A small target whose binding site runs from helices to the end of a strand poses a mixed chemical problem. A binder has to cover hydrophobic side chains such as isoleucine and leucine while also finding partners for exposed backbone groups, which otherwise hydrogen-bond to water. The target here was a DUF3168 domain-containing protein from Anaerovibrio, and the binder was a nanobody (VHH) of 115 residues. All structures and outcomes below came from a structure prediction model, and none was verified experimentally.

Target sequence: MEILKNVISELKQQLKISVYHHYSPNNRDFPNIVYSVISDTPGLHGDDKELNSNITIRLYVITKDGVYYELQKAINNIMVNLGFSRGQSAELTQDSYKVKTLDFKISI

Starting nanobody: EVQLVESGGGLVQTGDSLRLSCAASGSTLSNFIGAWFRQAPGKQRELVARVYNDDTTEYADFAKVRFTISRDTAKQTVYLQMSSLRPEDTAVYYCAVTAGGRKYWGQGTQVTVSS

The predicted pose of the binder on its target:
Amino acid sequence: MEILKNVISELKQQLKISVYHHYSPNNRDFPNIVYSVISDTPGLHGDDKELNSNITIRLYVITKDGVYYELQKAINNIMVNLGFSRGQSAELTQDSYKVKTLDFKISI
Amino acid sequence: EVQLVESGGGLVQTGDSLRLSCAASGSTLSNFIGAWFRQAPGKQRELVARVYNDDTTEYADFAKVRFTISRDTAKQTVYLQMSSLRPEDTAVYYCAVTAGGRKYWGQGTQVTVSS
């Protein structure tokens, strides 16, 4: 999926941090990003296939200290420039590190 | 509200070339993703080509060699250059633009390729 490759490349290049897919962030490199593609399961009204190109990407921003502001601003700018709109966000603590989820949506 | 107007369709002969244009109006778009889709009679609408915000491109297999998508951000316009047209390219061609996470569609332009 070309849009996903563009997202990963731009996040790595502009933020100079590690970006992982699926992996546990249980390592020592902080901050980092884990991403997931979250799509609507088709309510299968497959009479118009282009309507099934609604993509949501969830970024898990992982820090040791829970400080997200500047990183979140940079991520928002990168994703908007790639054609996404912002979705929901949430903060949580996982063991000894802090996670903020950022959702981004695009219809292509 | 963004409005898309396609032009450049028509009746051509096998082997001809045709250039489709799609102009976006109604709002100023600082950047956008452009795409062309097509729908032949009795078939589902299918992607022909897409051009991303950084000008990287994606093509359907049937289009990779014969078609070129491009865009002009200053004119807010998406183009499809079609070469070596064949009767199986006969379809309604639809422009699509993604900006701000939202997708907009044109009304379509007919391309008919005669033998």
């Amino acid at each position: 999926m070309e849009i996903l490759k563009n997202v990963i490349s731009e996040l790595k290049q502009q933020l100079k941090i590690s970006v992982y897919h699926h992996y546990s962030p249980n390592n020592r490199d902080f901050p980092n990003i884990v991403y997931s593609v979250i799509s609507d399961t088709p309510g299968l009204h497959g009479d118009d296939k282009e309507l099934n190109s609604n993509i949501t990407i969830r970024l898990y921003v992982i820090t040791k200290d829970g400080v997200y502001y500047e990183l979140q601003k940079a991520i928002n700018n990168i994703m908007v420039n790639l054609g996404f709109s912002r979705g929901q966000s949430a903060e949580l603590t996982q063991d000894s590190y802090k996670v903020k989820t950022l959702d981004f949506k695009i219809s292509i | 509200e963004v409005q898309l107007v396609e032009s450049g369709g028509g009746l051509v002969q096998t082997g001809d070339s045709l250039r489709l244009s799609c102009a976006a109006s109604g709002s100023t778009l600082s950047n956008f993703i452009g795409a062309w889709f097509r729908q032949a009679p009795g078939k589902q609408r299918e992607l022909v080509a897409r051009v991303y915000n950084d000008d990287t491109t994606e093509y359907a297999d049937f289009a990779k060699v014969r078609f070129t998508i491009s865009r002009d951000t200053a004119k807010q316009t998406v183009y499809l250059q079609m070469s070596s047209l064949r009767p199986e390219d006969t379809a309604v061609y639809y422009c699509a633009v993604t900006a701000g996470g939202r997708k907009y569609w044109g009304q379509g332009t007919q391309v008919t390729v005669s033998s």

Residues are numbered sequentially along each chain, without an antibody numbering scheme, and mutations always refer to the nanobody. At the start, CDR2 lay against the target's helical residues E2, I3, N81 and L82, while CDR3 met target G83 and the end of the chain, I106 to I108. Each mutant was made from, and compared with, the best design up to that point, called the parent sequence.

## Mutant 1: K103T

K103, in CDR3, packed against target S107 and I108 and hydrogen-bonded to the I108 backbone. With threonine in its place, the design ranked far lower, and the parent sequence was kept. The model found no convincing binding mode. Lysine offers a long aliphatic stem with a donor at its tip, and threonine was probably too short to reproduce that combination.

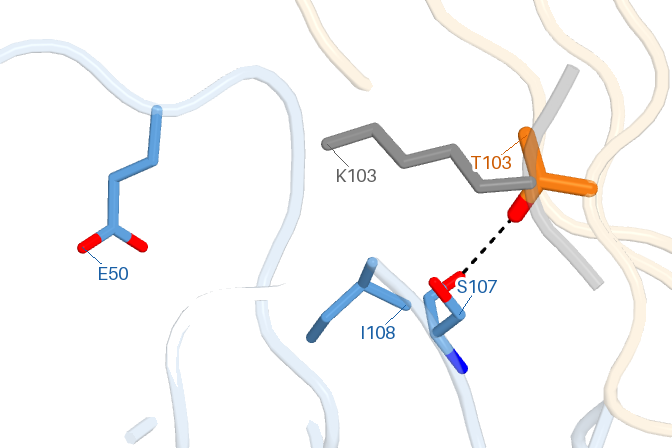
K103T near target E50, S107 and I108, with the old side chain in gray, the new one in orange and target residues in blue. Here and below, any dashes link polar atoms that lie close in one sampled model; the text follows the consensus of the predictions, so the two can differ.

## Mutant 2: Y52H

The ring of Y52, in CDR2, rested on target E2 and I3. Changing it to histidine was predicted to be neutral and was not carried forward. H52 still lay against E2 but no longer reached I3, which suggested that a smaller, more polar ring was enough at this helix.

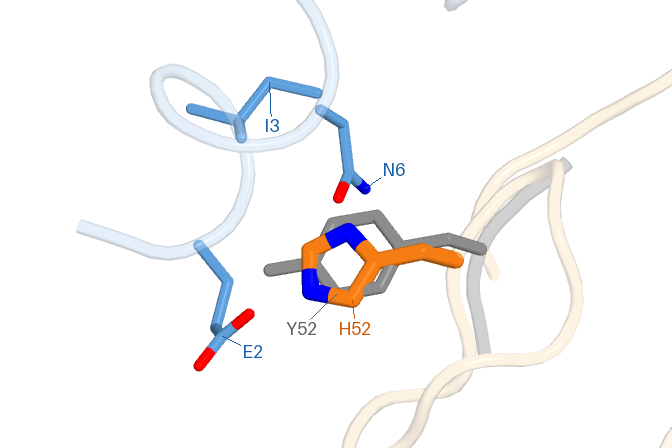
Y52H with target E2, I3 and N6.

## Mutant 3: N31I

N31, in CDR1, only grazed target N81. The isoleucine mutant ranked higher and became the parent sequence. I31 packed against target V80 and N81, although the nanobody's N53 lost its hydrogen bond to the backbone of target L82. A branched hydrophobic side chain likely covered this helical surface better than a small amide, enough to outweigh that loss.

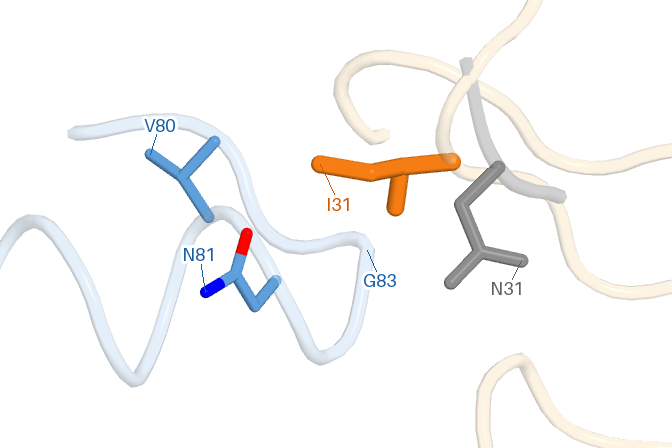
N31I beside target V80, N81 and G83.

## Mutant 4: Y52F/G101I

Y52 sat on target E2 and I3, and G101 in CDR3 made backbone-to-backbone hydrogen bonds with target G83 and S107. The pair was predicted to be strongly deleterious and was discarded.

The nanobody moved to a different pose. F52 now lay against target H22, while I101 packed among target V34, Y60, I62, Y97 and V99 and hydrogen-bonded through its backbone to S24 and Q94. These new contacts evidently did not make up for leaving the original site. A bulky side chain may not fit where glycine brought the backbones together, but the simultaneous loss of the tyrosine hydroxyl left the cause uncertain.

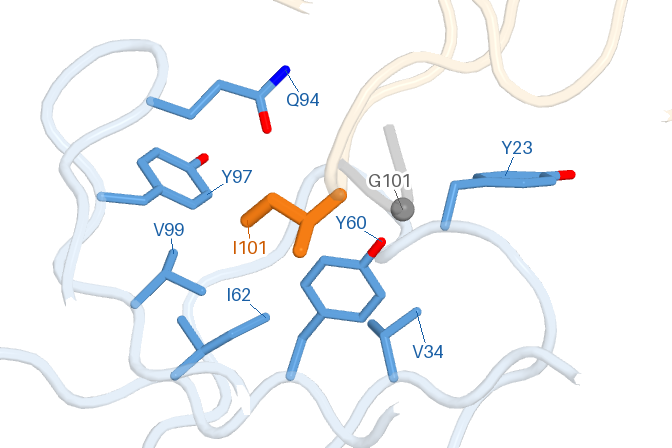
G101I, with the old binder laid onto the new pose, among target Y23, V34, Y60, I62, Q94, Y97 and V99.

## Mutant 5: Y52G/T98S

Alongside the contact of Y52 with target E2 and I3, this mutant altered T98 in CDR3, which packed on target I106 and I108 and hydrogen-bonded to the S107 backbone. It ranked far below the parent sequence and was dropped. No reliable complex emerged. Both mutations removed packing surface, a whole ring in one case and a methyl group in the other, and their effects could not be separated here.

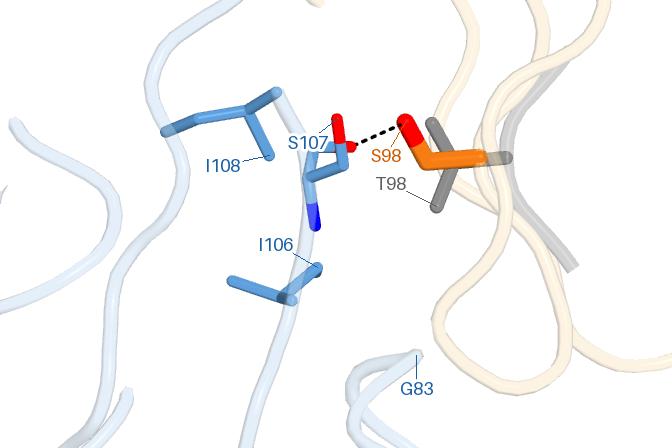
T98S with target G83, I106, S107 and I108.

## Mutant 6: T56N/G101N

T56, in CDR2, lightly brushed target N6, while the backbone of G101 paired with target G83 and S107. Asparagine at both positions was predicted to be highly deleterious, so the parent sequence stood. The model could not place this nanobody with confidence. As in mutant 4, a side chain at 101 may have obstructed the close approach of the backbones, though T56N could also have contributed.

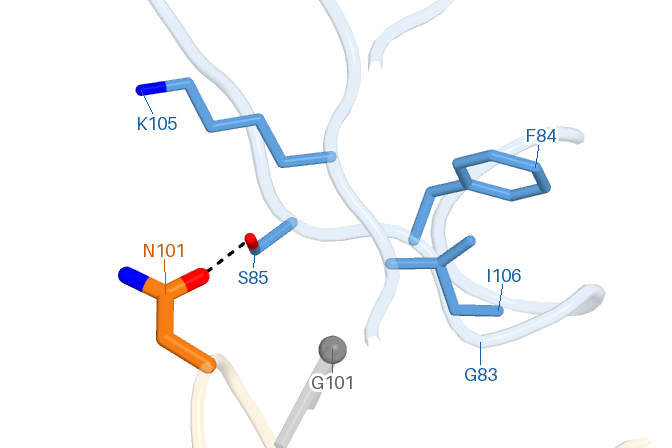
G101N near target G83, F84, S85, K105 and I106.

## Mutant 7: T98N

T98 combined packing on target I106 and I108 with a hydrogen bond to the S107 backbone. Asparagine here dropped the design far down the ranking, and it was set aside. Its binding mode was unresolved. An amide can form hydrogen bonds, but it reaches farther than the threonine hydroxyl and was probably a poor neighbor for the isoleucines.

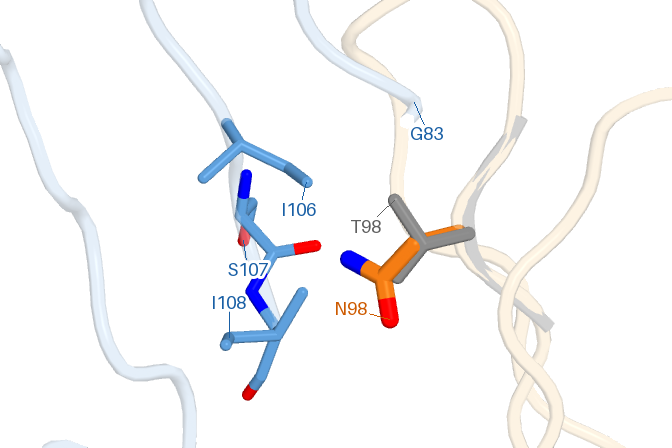
T98N, laid onto the parent pose, with target G83, I106, S107 and I108.

## Mutant 8: G100Q

G100, in CDR3, made only glancing contact with target G83 and S85. Glutamine left the ranking essentially unchanged and was not retained. Q100 skimmed target G83, F84 and S85 without packing firmly. This position apparently had room for a long side chain, which gained little from being there.

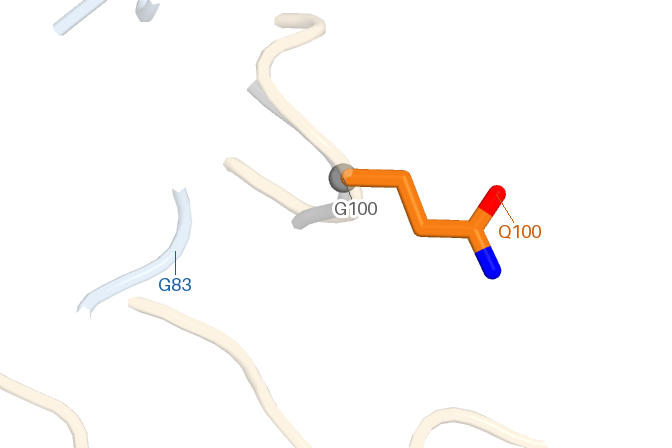
G100Q beside target G83.

## Mutant 9: K103N

K103 lay along target S107 and I108, with a hydrogen bond to the I108 backbone. The prediction for asparagine was strongly deleterious, and lysine stayed. No dependable pose was obtained. Like threonine, asparagine can donate a hydrogen bond, so the shared result pointed to a need for lysine's reach, its positive charge or both.

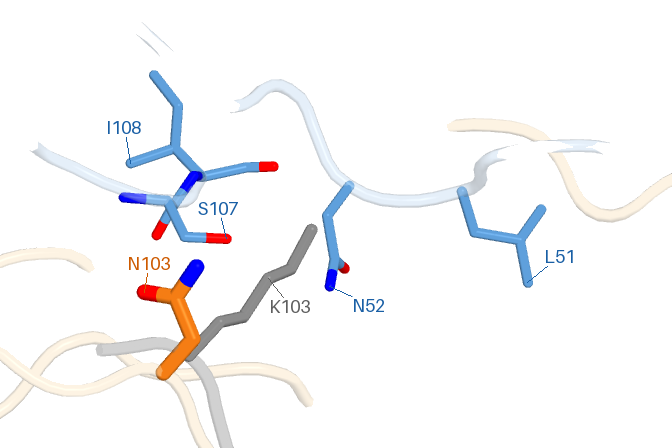
K103N, laid onto the parent pose, with target L51, N52, S107 and I108.

## Mutant 10: R102L

R102, in CDR3, had only marginal contact with target S107. The leucine mutant ranked much lower and was not taken further. It gave no credible complex, which so slight a contact did not explain. Arginine may have supported the loop's shape between G101 and K103, or contributed through its charge.

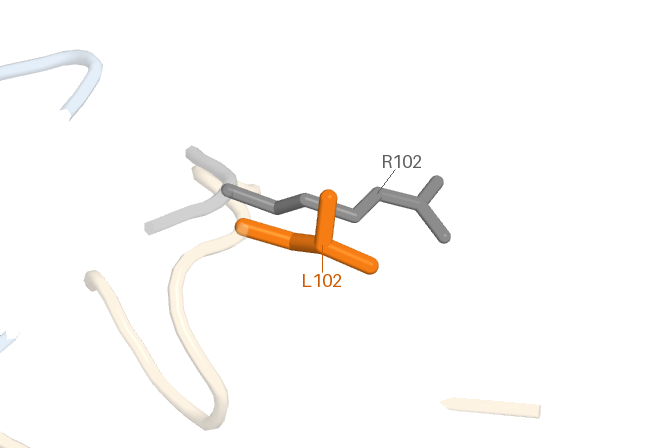
R102L, laid onto the parent pose, with no target residue close enough to be drawn.

## Mutant 11: N53T

In the parent sequence, N53 of CDR2 hydrogen-bonded to the backbone of target N81. Threonine was predicted to be beneficial and was carried forward along with I31. T53 kept the bond to N81 and also packed against target L82. Its hydroxyl could presumably serve the backbone while its methyl group met the leucine, matching the mixed character of this helix end.

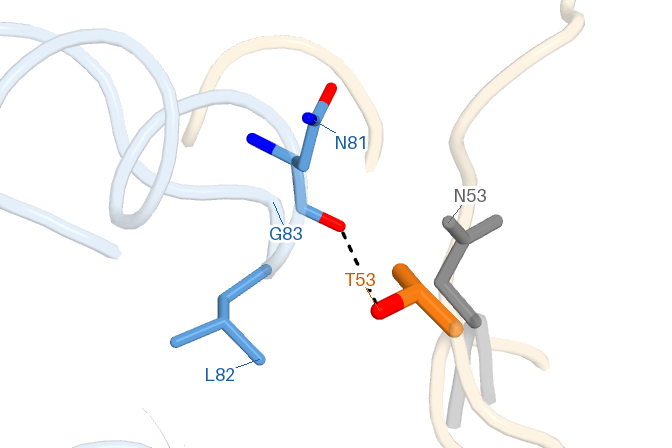
N53T with target N81, L82 and G83.

## Mutant 12: Y52H

Y52 still covered target E2 and I3 when histidine was tried in the background containing T53. The mutant ranked about level with the parent sequence, and tyrosine remained. This time H52 packed on both E2 and I3. The similar outcome in both backgrounds suggested that either ring could do the job.

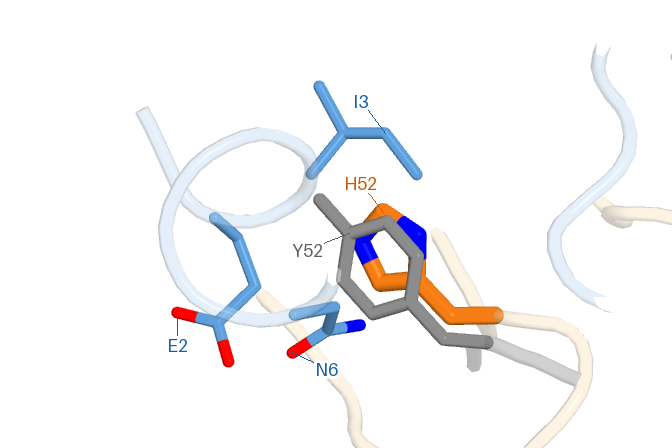
Y52H in the T53 background, with target E2, I3 and N6.

## Mutant 13: T98S

Serine was now tried alone at T98, which touched target I106 and I108 and hydrogen-bonded to the S107 backbone. The mutation was predicted to be strongly deleterious and was rejected. S98 preserved the hydrogen bond but lost the packing on the isoleucines. Since serine is threonine without its methyl group, this was the clearest sign that hydrophobic contact mattered here. T98S might therefore have been enough to account for mutant 5.

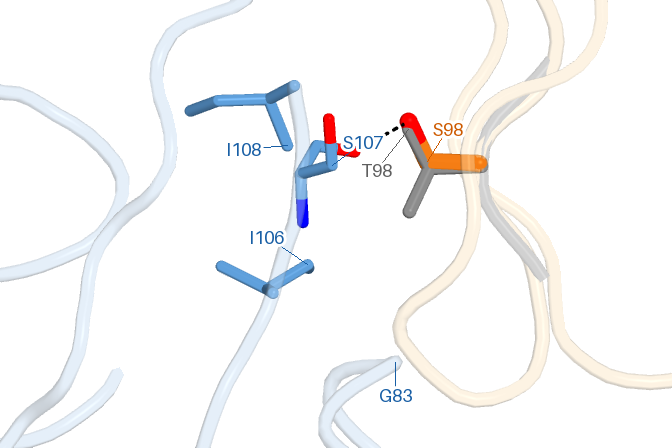
T98S in the T53 background, with target G83, I106, S107 and I108.

## Mutant 14: T98E/K103E

T98 packed on target I106 and I108, and K103 now on target N52, S107 and I108. They also hydrogen-bonded to the backbones of S107 and I108, respectively. With glutamate at both positions, the design fell far below the parent sequence and was abandoned. The model settled on no clear pose. Carboxylates cannot ordinarily donate hydrogen bonds and are costly to bury against isoleucine, so either mutation could have been responsible.

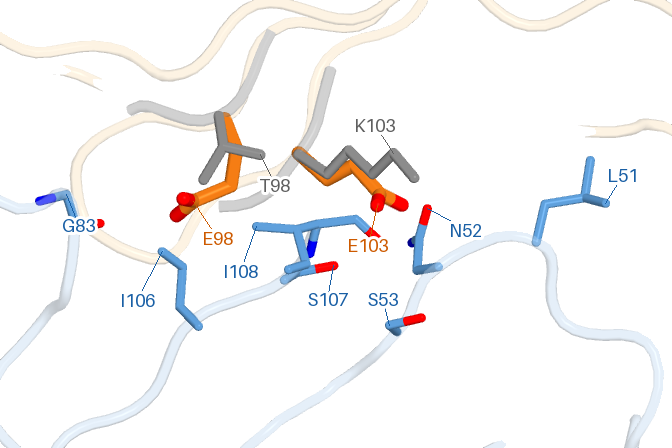
T98E/K103E, laid onto the parent pose, with target L51, N52, S53, G83, I106, S107 and I108.

## Mutant 15: D54E/G100K

D54, in CDR2, sat close to the like charge of target E10, and G100 grazed target G83, F84 and S85. This double mutant ranked higher and became the parent sequence. E54 lightly touched target L82 and no longer showed the close approach to E10, while K100 skimmed the same residues as glycine had. The longer acid may have relieved repulsion by moving its charge away. Neither mutation was tested alone, however, so the gain belonged to the pair.

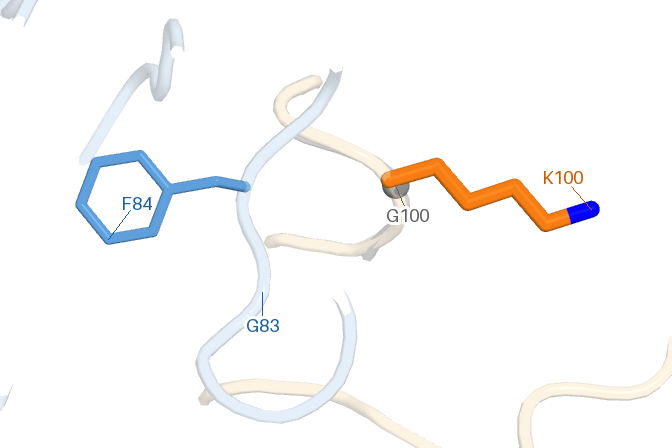
G100K beside target G83 and F84.

## Mutant 16: I31R/T56I

I31 packed on target N81, and T56 by now hydrogen-bonded to target N6. Together, the mutations were predicted to be highly deleterious, and neither was kept. R31 still packed on N81, I56 rested against N6 without the hydrogen bond, and the nanobody's E58 gained contact with target E2. The lost bond, a charge in place of the hydrophobic I31, or the meeting of the glutamates could each have played a part.

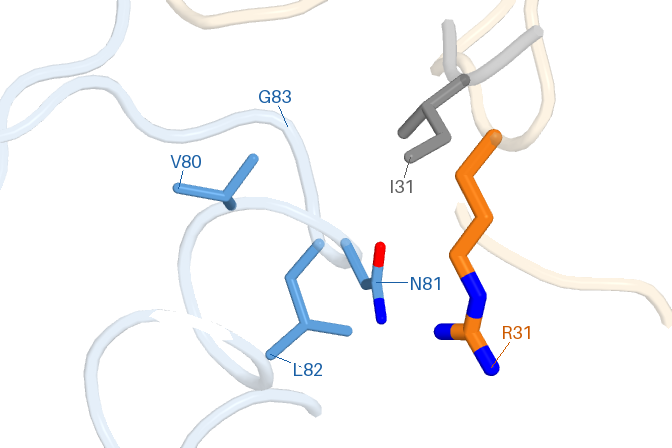
I31R with target V80, N81, L82 and G83.

## What the target favors

The best design overall was mutant 15, carrying N31I/N53T/D54E/G100K. It ranked far higher than the starting nanobody, and its predicted interface was moderately confident.

Final nanobody: EVQLVESGGGLVQTGDSLRLSCAASGSTLSIFIGAWFRQAPGKQRELVARVYTEDTTEYADFAKVRFTISRDTAKQTVYLQMSSLRPEDTAVYYCAVTAKGRKYWGQGTQVTVSS

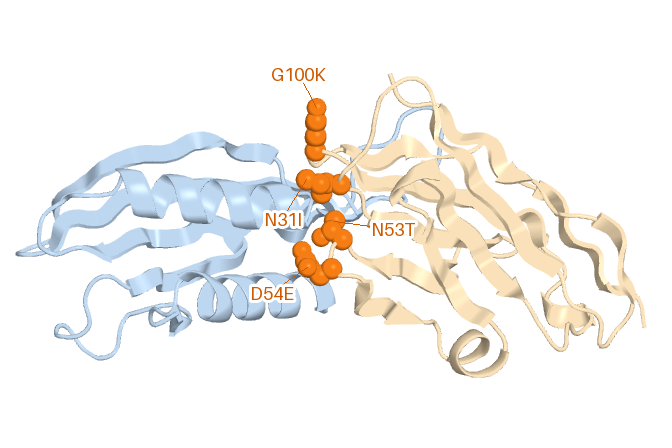
The whole final complex, with the target in pale blue, the nanobody in pale orange and side chains that differ from the start as orange spheres.

The predictions favored an intact CDR3 against the end of the target chain. Position 98 called for threonine, with a hydroxyl for the target S107 backbone and a methyl group for I106 and I108. Position 103 called for lysine's long, positive side chain beside target N52, S107 and I108. Arginine was preferred to leucine at 102, and glycine at 101 paired with the target backbone, although its replacements were only tested in double mutants. Nanobody R50 also hydrogen-bonded to target I108, and framework R45 and W105 packed on target L51, but these were never varied.

On the helical side, the predictions favored hydrophobic isoleucine at 31 against target N81, threonine at 53 for the N81 backbone and L82, and a tyrosine or histidine ring at 52 over E2 and I3. T56 supplied a hydrogen bond to target N6 that may be worth preserving. Position 100 tolerated long polar side chains, and lysine there was favored together with E54.

The changes to avoid, by these predictions, were removing the methyl group at 98, shortening the side chain at 103 and placing acids at both. Side chains at 101 and an acid close to target E10 were also suspect, on less direct evidence.